Scientist: The target is a DUF6950 domain-containing protein from Acidobacteriaceae: MSLPKKQHWHTRAFHPFLVDRAQTPFAWGTNDCALFSADAILANTGVDIATDFRGKYTDKRSAFLLIRSLTGGSTVADAAAYCAQKHGLVEHQHPLMAKRGDLVVVADGDELICGVVHLSGHVISVSESDTVRLPITKVVRSWSV

The starting binder is an antibody Fv: VH: QVQLQESGPGLVKPSETLSLTCTVSGFLSEDDSYHWVRQAPGKGLEWLGVINLEGLIFYNTPFTSRLTISVDTSKNQFSLKLSSVTAADTAVYYCARINTRNREHWGQGTLVTVSS VL: EIVLTQSPDFQSVTPKEKVTITCRASQSVSKYLHWYQQKPDQSPKLLIKHASELVSGIPSRFSGSGSGTDFTLTINSLEAEDAATYYCQQGRQVPLTFGQGTKLEIK

Here is the predicted structure of the unmutated complex.
Amino acid sequence: MSLPKKQHWHTRAFHPFLVDRAQTPFAWGTNDCALFSADAILANTGVDIATDFRGKYTDKRSAFLLIRSLTGGSTVADAAAYCAQKHGLVEHQHPLMAKRGDLVVVADGDELICGVVHLSGHVISVSESDTVRLPITKVVRSWSV
Amino acid sequence: QVQLQESGPGLVKPSETLSLTCTVSGFLSEDDSYHWVRQAPGKGLEWLGVINLEGLIFYNTPFTSRLTISVDTSKNQFSLKLSSVTAADTAVYYCARINTRNREHWGQGTLVTVSS
Amino acid sequence: EIVLTQSPDFQSVTPKEKVTITCRASQSVSKYLHWYQQKPDQSPKLLIKHASELVSGIPSRFSGSGSGTDFTLTINSLEAEDAATYYCQQGRQVPLTFGQGTKLEIK
């Protein structure tokens, strides 16, 4: 199952969201990789997949304690899987077949980063150091949105 | 009740281009990926490549210089062209549609023989 | 490229017996290992996705297990119609790859 996207969502929702968020610095609990991704999906679909996380942590430590509390796991991938399962999002059989607007987890070295797929097969997100733009070949998990 | 059907010449001469088309009943979907897989006689399955409607394309490494996969949404078709063929390219060629929400659909396969 | 090695290559089995087929990946594919059945002169048919998720419409005698590099397809109480070649397939990275196949025949 995927979430219904708004009419002309790519140009009328996704692009404006990305432009608006380009100036917003990283912040745990407001604009981290997981909430950035949830906000992109919210912009595109009207559905907030992160309601169990939003407003319930304020720093990295509390974020990962919440992940453990809700999922029993210890990674952002566990949080993404939790939110995806709760909202009936189907995991792709082949993670690299994710399409524009899909929820993904990418691996960058030892770090896992939640993001969404953008044009030309890239993943967009945010991290503590900068805006994340990575090729889709770095995707290790993906869900149809 | 989606059906896929491969079509194209069953015999291709060495050094020429093998050209196949897969016709999908109904419409091509942005939720699907469209794959080509082949199977040499008596051998296993070999993935050739994939395309989707958003322009994502991957080819299996040995084929990157010879293989082109394309899509024509107005005809509900996706196609394979394999240039410079040899006898090693003789195989049954399958097209497949993979969708995360629906079960997979494969064509029945078409045998292509490369022979002078 | 991820190489998938199946065992055994061939097995002749009696109906109602339990059959086990293994697939070993040259590097981790996490849970992105899928099982296909191919009967003579037919296209492949997906049986199990994500290592252990039985596809709708597939008999419950089929099951899968494993994660990472070692995976198993099990057929509990083999039926005559299960005579086929079975392939594992990894979806973790491109190029997508298949195992070499395991042919099951009925004694």

Where do they meet?

Colleague: Mainly along the target loop from Val90 to Arg100, with Met1, Ser120 and Thr137 to Arg141 nearby. Binder residues carry HC or LC, for heavy or light chain, and are numbered sequentially along each; unlabelled residues are the target's. Every structure and outcome here is a model's prediction, with no assay behind it.

Scientist: What happens with valine in place of HC Phe58 in CDR-H2 and alanine in place of HC Thr100 in CDR-H3?

Colleague: The mutant comes out far behind in the prediction. Valine keeps phenylalanine's contact with Thr137 and adds Leu96, but alanine only grazes His92, where threonine packs. The salt bridge from HC Asp31 to Lys99 also disappears. Either edit could be responsible.

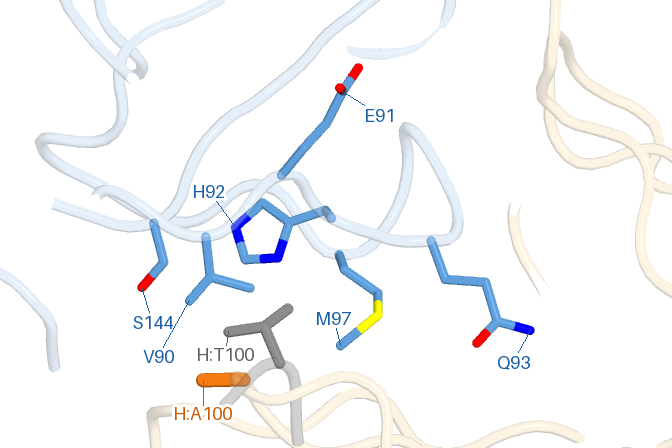
Alanine in place of HC Thr100 near target His92, with the old side chain gray, the new one orange and target residues blue. Here and below, any dashes link polar atoms that lie close in one sampled model; the text goes by what most predictions agree on, which may be fewer bonds.

Scientist: And phenylalanine in place of both LC Tyr32 in CDR-L1 and LC Gly91 in CDR-L3?

Colleague: Predicted affinity decreases sharply. In the parent, the best design so far, tyrosine hydrogen-bonds to Glu91, while glycine lightly brushes Gln93 to Pro95. The mutant cannot be placed reliably, so blaming the missing hydroxyl or the added bulk is conjecture.

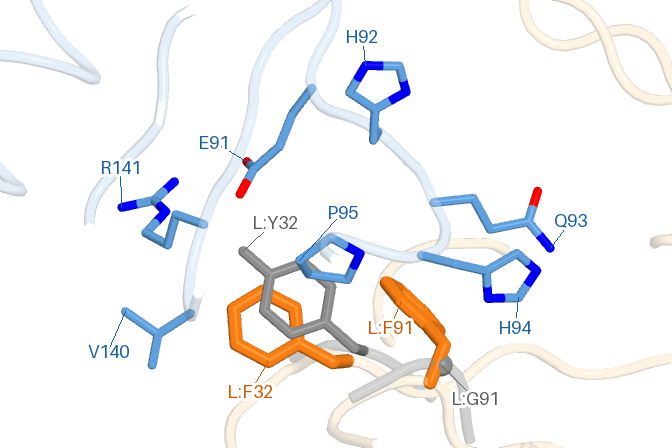
Phenylalanine in place of LC Tyr32 and LC Gly91, overlaid on the parent's pose beside target Glu91 to Pro95.

Scientist: What about aspartate in place of HC Gly55 in CDR-H2, with asparagine in place of HC Arg101 in CDR-H3?

Colleague: This is a better predicted binder and becomes the parent. Arginine's contacts with Met1 and Ser2 give way to a hydrogen bond to the Met1 backbone, and neighbouring HC Asn102 gains bonds to the Glu91 and Gln93 backbones. Aspartate finds no steady partner here. A shorter side chain may let CDR-H3 settle, though neither edit is isolated.

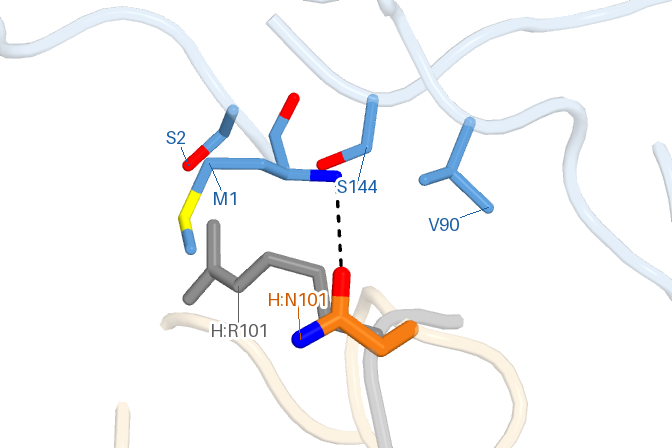
Asparagine in place of HC Arg101, with target Met1 and Ser2.

Scientist: Asparagine in place of HC Val50 in CDR-H2, and tryptophan in place of LC Val94 in CDR-L3?

Colleague: That pair comes out behind in the prediction. Tryptophan rests against Leu96 as valine does, but asparagine gives up the contact with Met97. Although HC Ser33 and HC Ile98 now reach that methionine, a polar amide probably suits its greasy side chain poorly.

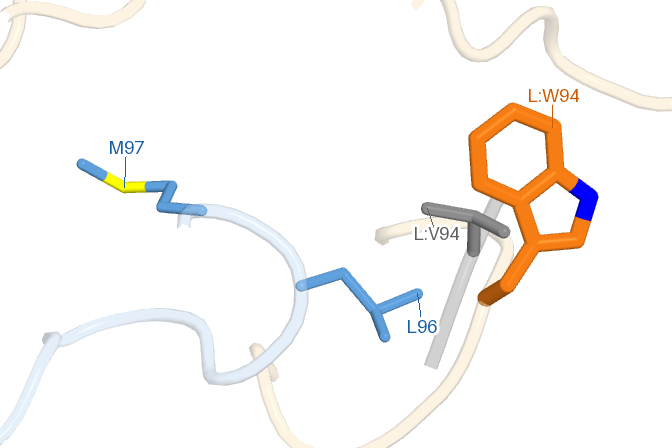
Tryptophan in place of LC Val94, with target Leu96 and Met97.

Scientist: Within CDR-L3, how about histidine in place of LC Val94 and asparagine in place of LC Leu96?

Colleague: It is a far poorer predicted binder. The parent's valine lies against target Leu96, and its leucine against His94. Making both polar plausibly spoils a hydrophobic patch, but the modelled arrangement is too uncertain to tell.

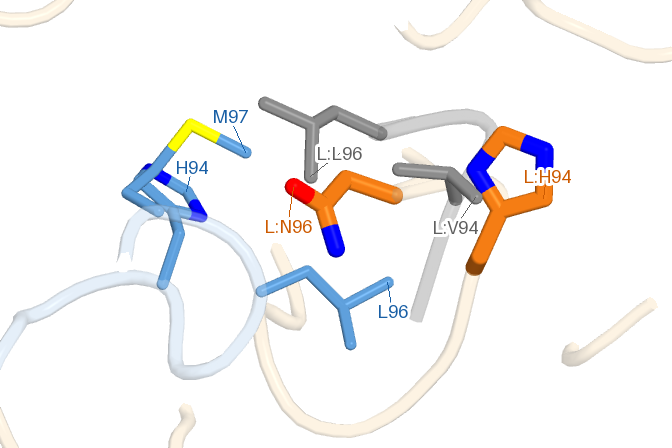
Histidine in place of LC Val94 and asparagine in place of LC Leu96, with target His94, Leu96 and Met97.

Scientist: Take histidine in place of HC Asn102 in CDR-H3, plus serine in place of LC Gly91.

Colleague: Predicted affinity decreases steeply. The parent's asparagine bonds to the Glu91 and Gln93 backbones, and the glycine sits beside that same stretch. With no dependable structure for the mutant, contacts cannot apportion the loss.

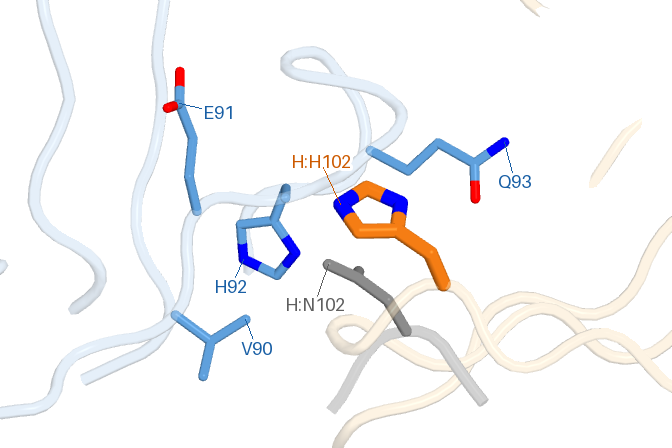
Histidine in place of HC Asn102, with target Val90 to Gln93.

Scientist: What does leucine in place of LC Val94 do alone?

Colleague: Predicted affinity is about unchanged, so the parent stays. Leucine covers Leu96 as valine does, suggesting that either aliphatic side chain serves. New backbone hydrogen bonds, from HC Asp55 to Ser120 and LC Tyr32 to Val140, bring no evident benefit.

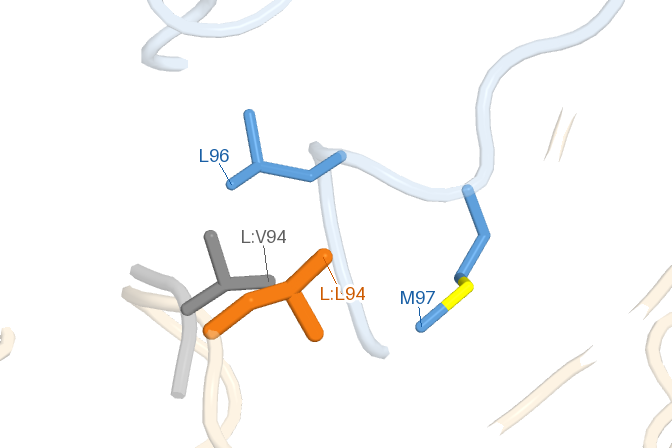
Leucine in place of LC Val94, with target Leu96 and Met97.

Scientist: And glutamine in place of LC His50, in CDR-L2?

Colleague: It comes out ahead in the prediction and is carried forward. Histidine leans on Glu91 and Gln93 and bonds to the His92 backbone. Glutamine stays against Gln93 but bonds to the Glu91 backbone instead. Its flexible amide may find better geometry, outweighing the lost bond from LC Tyr36 to Gln93. LC Arg92 also gains a bond to the Val139 backbone.

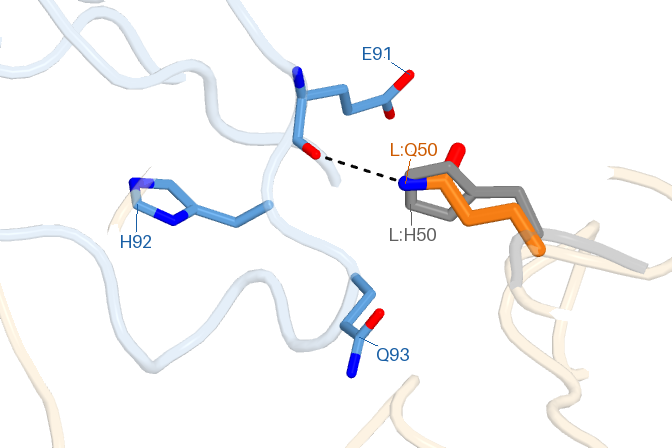
Glutamine in place of LC His50, with target Glu91, His92 and Gln93.

Scientist: Suppose valine in place of HC Phe58 comes with isoleucine in place of LC Leu96?

Colleague: The result is a much poorer predicted binder. Isoleucine preserves the His94 contact, while valine meets Leu96 instead of phenylalanine's partner, Thr137. Both mutants with this valine fare badly, hinting that the ring's bulk matters, but each carries another edit.

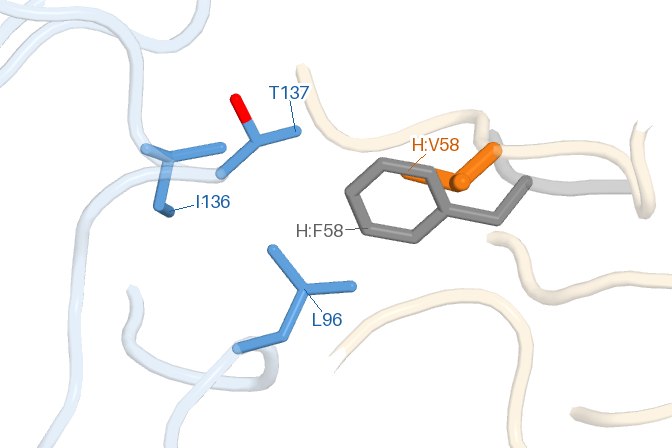
Valine in place of HC Phe58, with target Leu96, Ile136 and Thr137.

Scientist: How does tyrosine in place of HC Asn102 fare?

Colleague: Predicted affinity decreases. The ring lies against Val90, giving up asparagine's bonds to the Glu91 and Gln93 backbones. A compact amide, able to donate and accept hydrogen bonds, seems better matched to this exposed main chain.

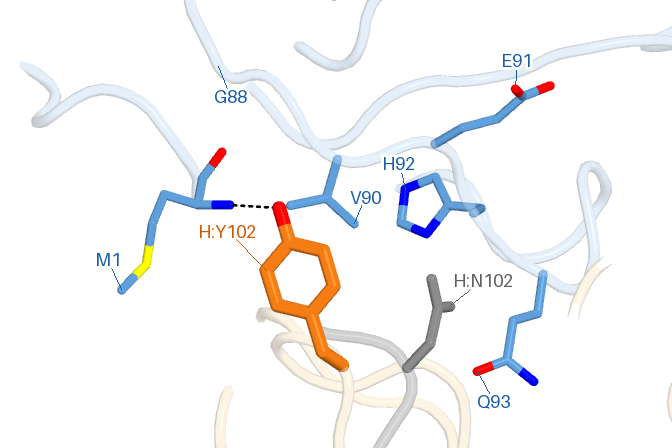
Tyrosine in place of HC Asn102, with target Val90 to Gln93.

Scientist: Tyrosine in place of HC Val50, together with leucine in place of LC Tyr32?

Colleague: In the prediction, that falls far behind. The new tyrosine bonds to the Leu96 and Met97 backbones, but leucine merely touches Glu91, losing the old hydrogen bonds to Glu91 and Arg141. The binder shifts, and HC Asn102 loses its Glu91 bond. The local gains apparently cannot repay that disruption.

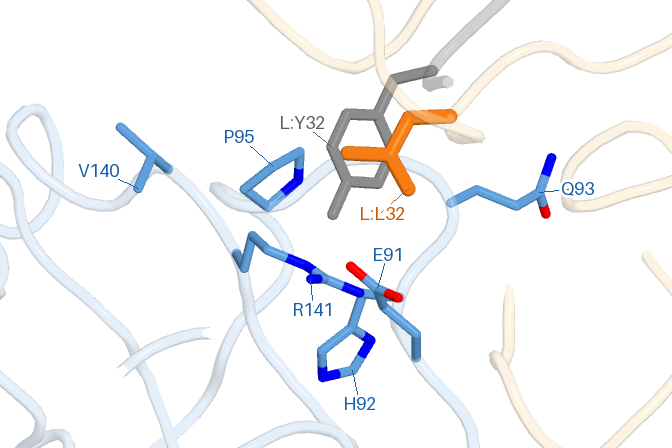
Leucine in place of LC Tyr32, with target Glu91, Pro95 and Arg141.

Scientist: What about leucine in place of both HC Val50 and HC Asp55?

Colleague: Predicted affinity decreases greatly. Despite being longer than valine, HC Leu50 hardly reaches Met97, and HC Leu56 leaves that methionine too. HC Leu55 lacks the bond that aspartate makes to the Ser120 backbone in this parent. Shape may matter as much as hydrophobicity around Met97, though the edits are confounded.

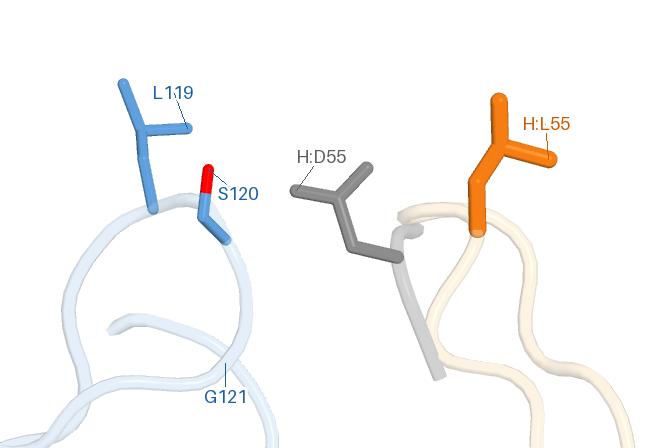
Leucine in place of HC Asp55, with target Leu119, Ser120 and Gly121.

Scientist: And serine in place of LC Gly91 by itself?

Colleague: That makes a far poorer predicted binder. Where glycine only skims the loop, serine bonds to the Gln93 backbone and presses on His94. Yet the bonds from LC Gln50 to Glu91 and LC Gln89 to His94 vanish. Even a small side chain seems to unseat its neighbours, which could also explain the earlier mutants replacing this glycine.

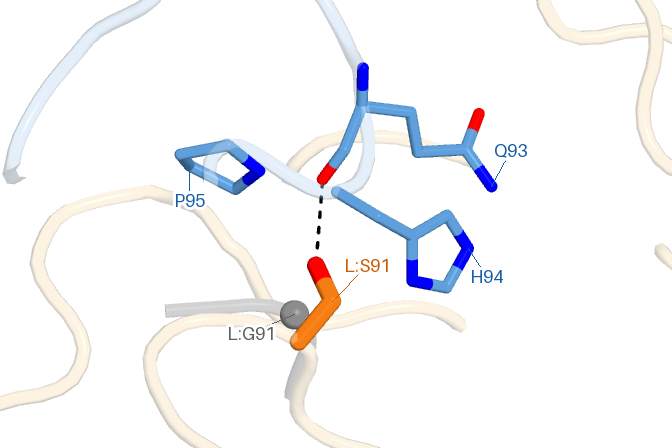
Serine in place of LC Gly91, with target Gln93, His94 and Pro95.

Scientist: What comes of tryptophan in place of LC Tyr32?

Colleague: It lands far behind the parent in the prediction. Tryptophan still covers Glu91, Gln93 and Pro95, but the hydrogen bonds to Glu91 and Arg141 go, as do the contacts of LC Gln50. Every replacement here removes tyrosine's hydroxyl, so packing alone is probably insufficient.

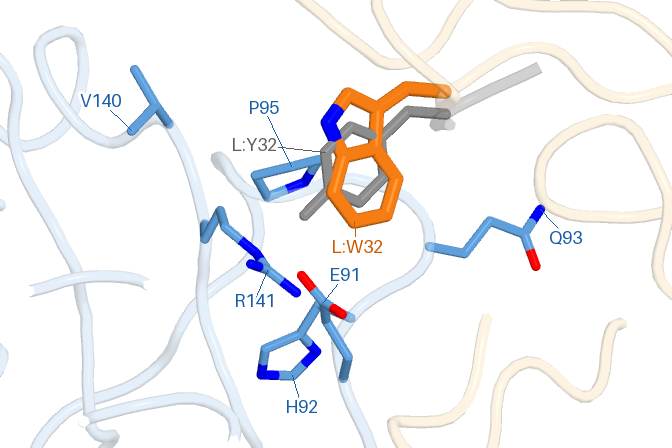
Tryptophan in place of LC Tyr32, with target Glu91, Gln93, Pro95 and Arg141.

Scientist: Consider asparagine in place of HC Ser33 in CDR-H1, with serine in place of HC Thr100.

Colleague: Predicted affinity increases, and both edits join the parent. HC Ser33 only brushes Met97, whereas the longer asparagine bonds to its backbone, and LC Leu96 now meets Met97 as well. HC Ser100, like threonine in the parent, makes only glancing contact. A firmer hold on Met97 may explain the gain, though neither edit appears alone. Losing the HC Phe58 contact with Thr137 and the LC Arg92 bond to Val139 is tolerated.

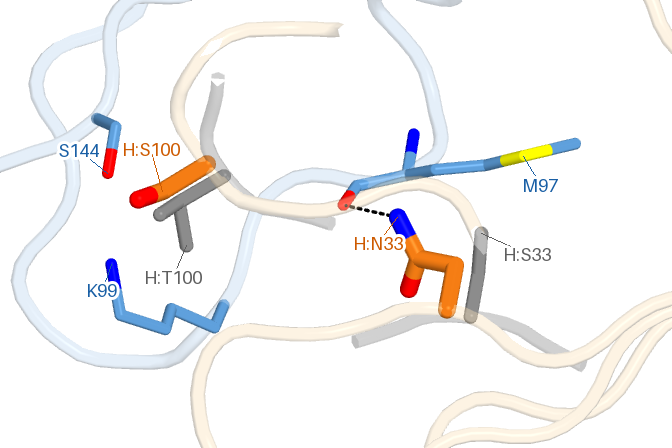
Asparagine in place of HC Ser33 and serine in place of HC Thr100, with target Met97, Lys99 and Ser144.

Scientist: Asparagine in place of HC Asp55?

Colleague: The prediction puts it about level, and aspartate stays. The Ser120 contact disappears and HC Leu56 moves from Met97 to Ile136, suggesting that neither the charge nor those contacts are essential.

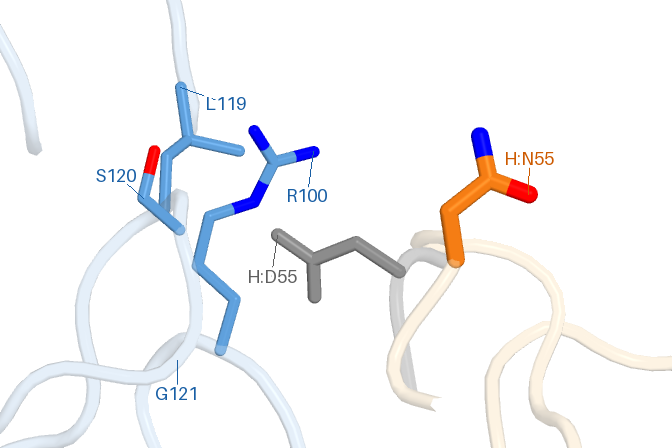
Asparagine in place of HC Asp55, with target Arg100 and Ser120.

Scientist: And glutamate in place of HC Asp31, in CDR-H1?

Colleague: Predicted affinity holds roughly steady, so the edit is not kept. Both acids form the salt bridge with Lys99, whose flexibility probably absorbs the extra length. HC Phe58 regains Thr137 without apparent benefit.

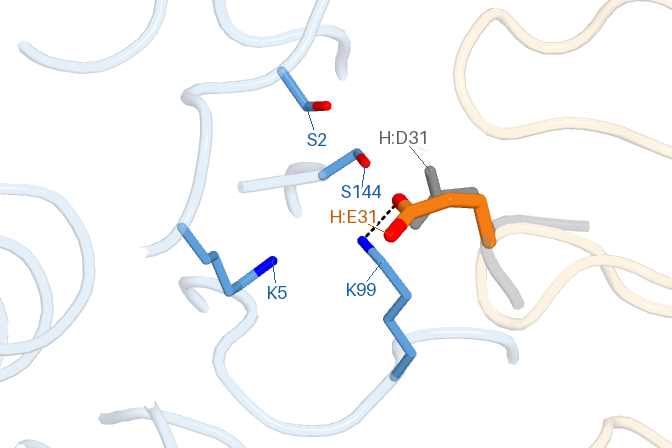
Glutamate in place of HC Asp31, with target Lys5 and Lys99.

Scientist: Which design is best overall?

Colleague: The one with HC Asn33, HC Asp55, HC Ser100, HC Asn101 and LC Gln50, which has a confidently modelled interface and comes out far ahead of the start in the prediction: VH: QVQLQESGPGLVKPSETLSLTCTVSGFLSEDDNYHWVRQAPGKGLEWLGVINLEDLIFYNTPFTSRLTISVDTSKNQFSLKLSSVTAADTAVYYCARINSNNREHWGQGTLVTVSS VL: EIVLTQSPDFQSVTPKEKVTITCRASQSVSKYLHWYQQKPDQSPKLLIKQASELVSGIPSRFSGSGSGTDFTLTINSLEAEDAATYYCQQGRQVPLTFGQGTKLEIK

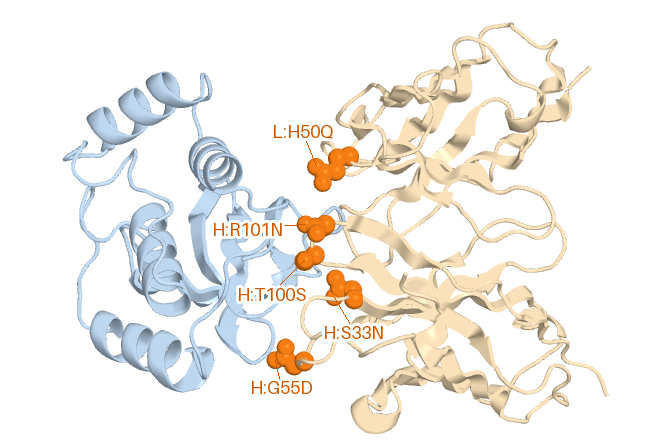
The final complex, with the target pale blue, the binder pale orange and side chains that differ from the start as orange spheres.

Scientist: So what does this target want from a binder?

Colleague: The predictions favor amides that hydrogen-bond to its exposed backbone: HC Asn102 and LC Gln50 along Glu91 to Gln93 and, with less certain individual credit, HC Asn33 at Met97 and HC Asn101 at Met1. They also favor tyrosine at LC 32 for Glu91, glycine at LC 91, and either acid at HC 31 facing Lys99. Mostly paired edits suggest keeping HC Val50 against Met97, the ring of HC Phe58, and aliphatic side chains at LC 94 and LC 96 over target Leu96 and His94. They disfavor rings at HC 102, polar replacements at those hydrophobic positions, and new contacts that cost the existing hydrogen bonds to Glu91.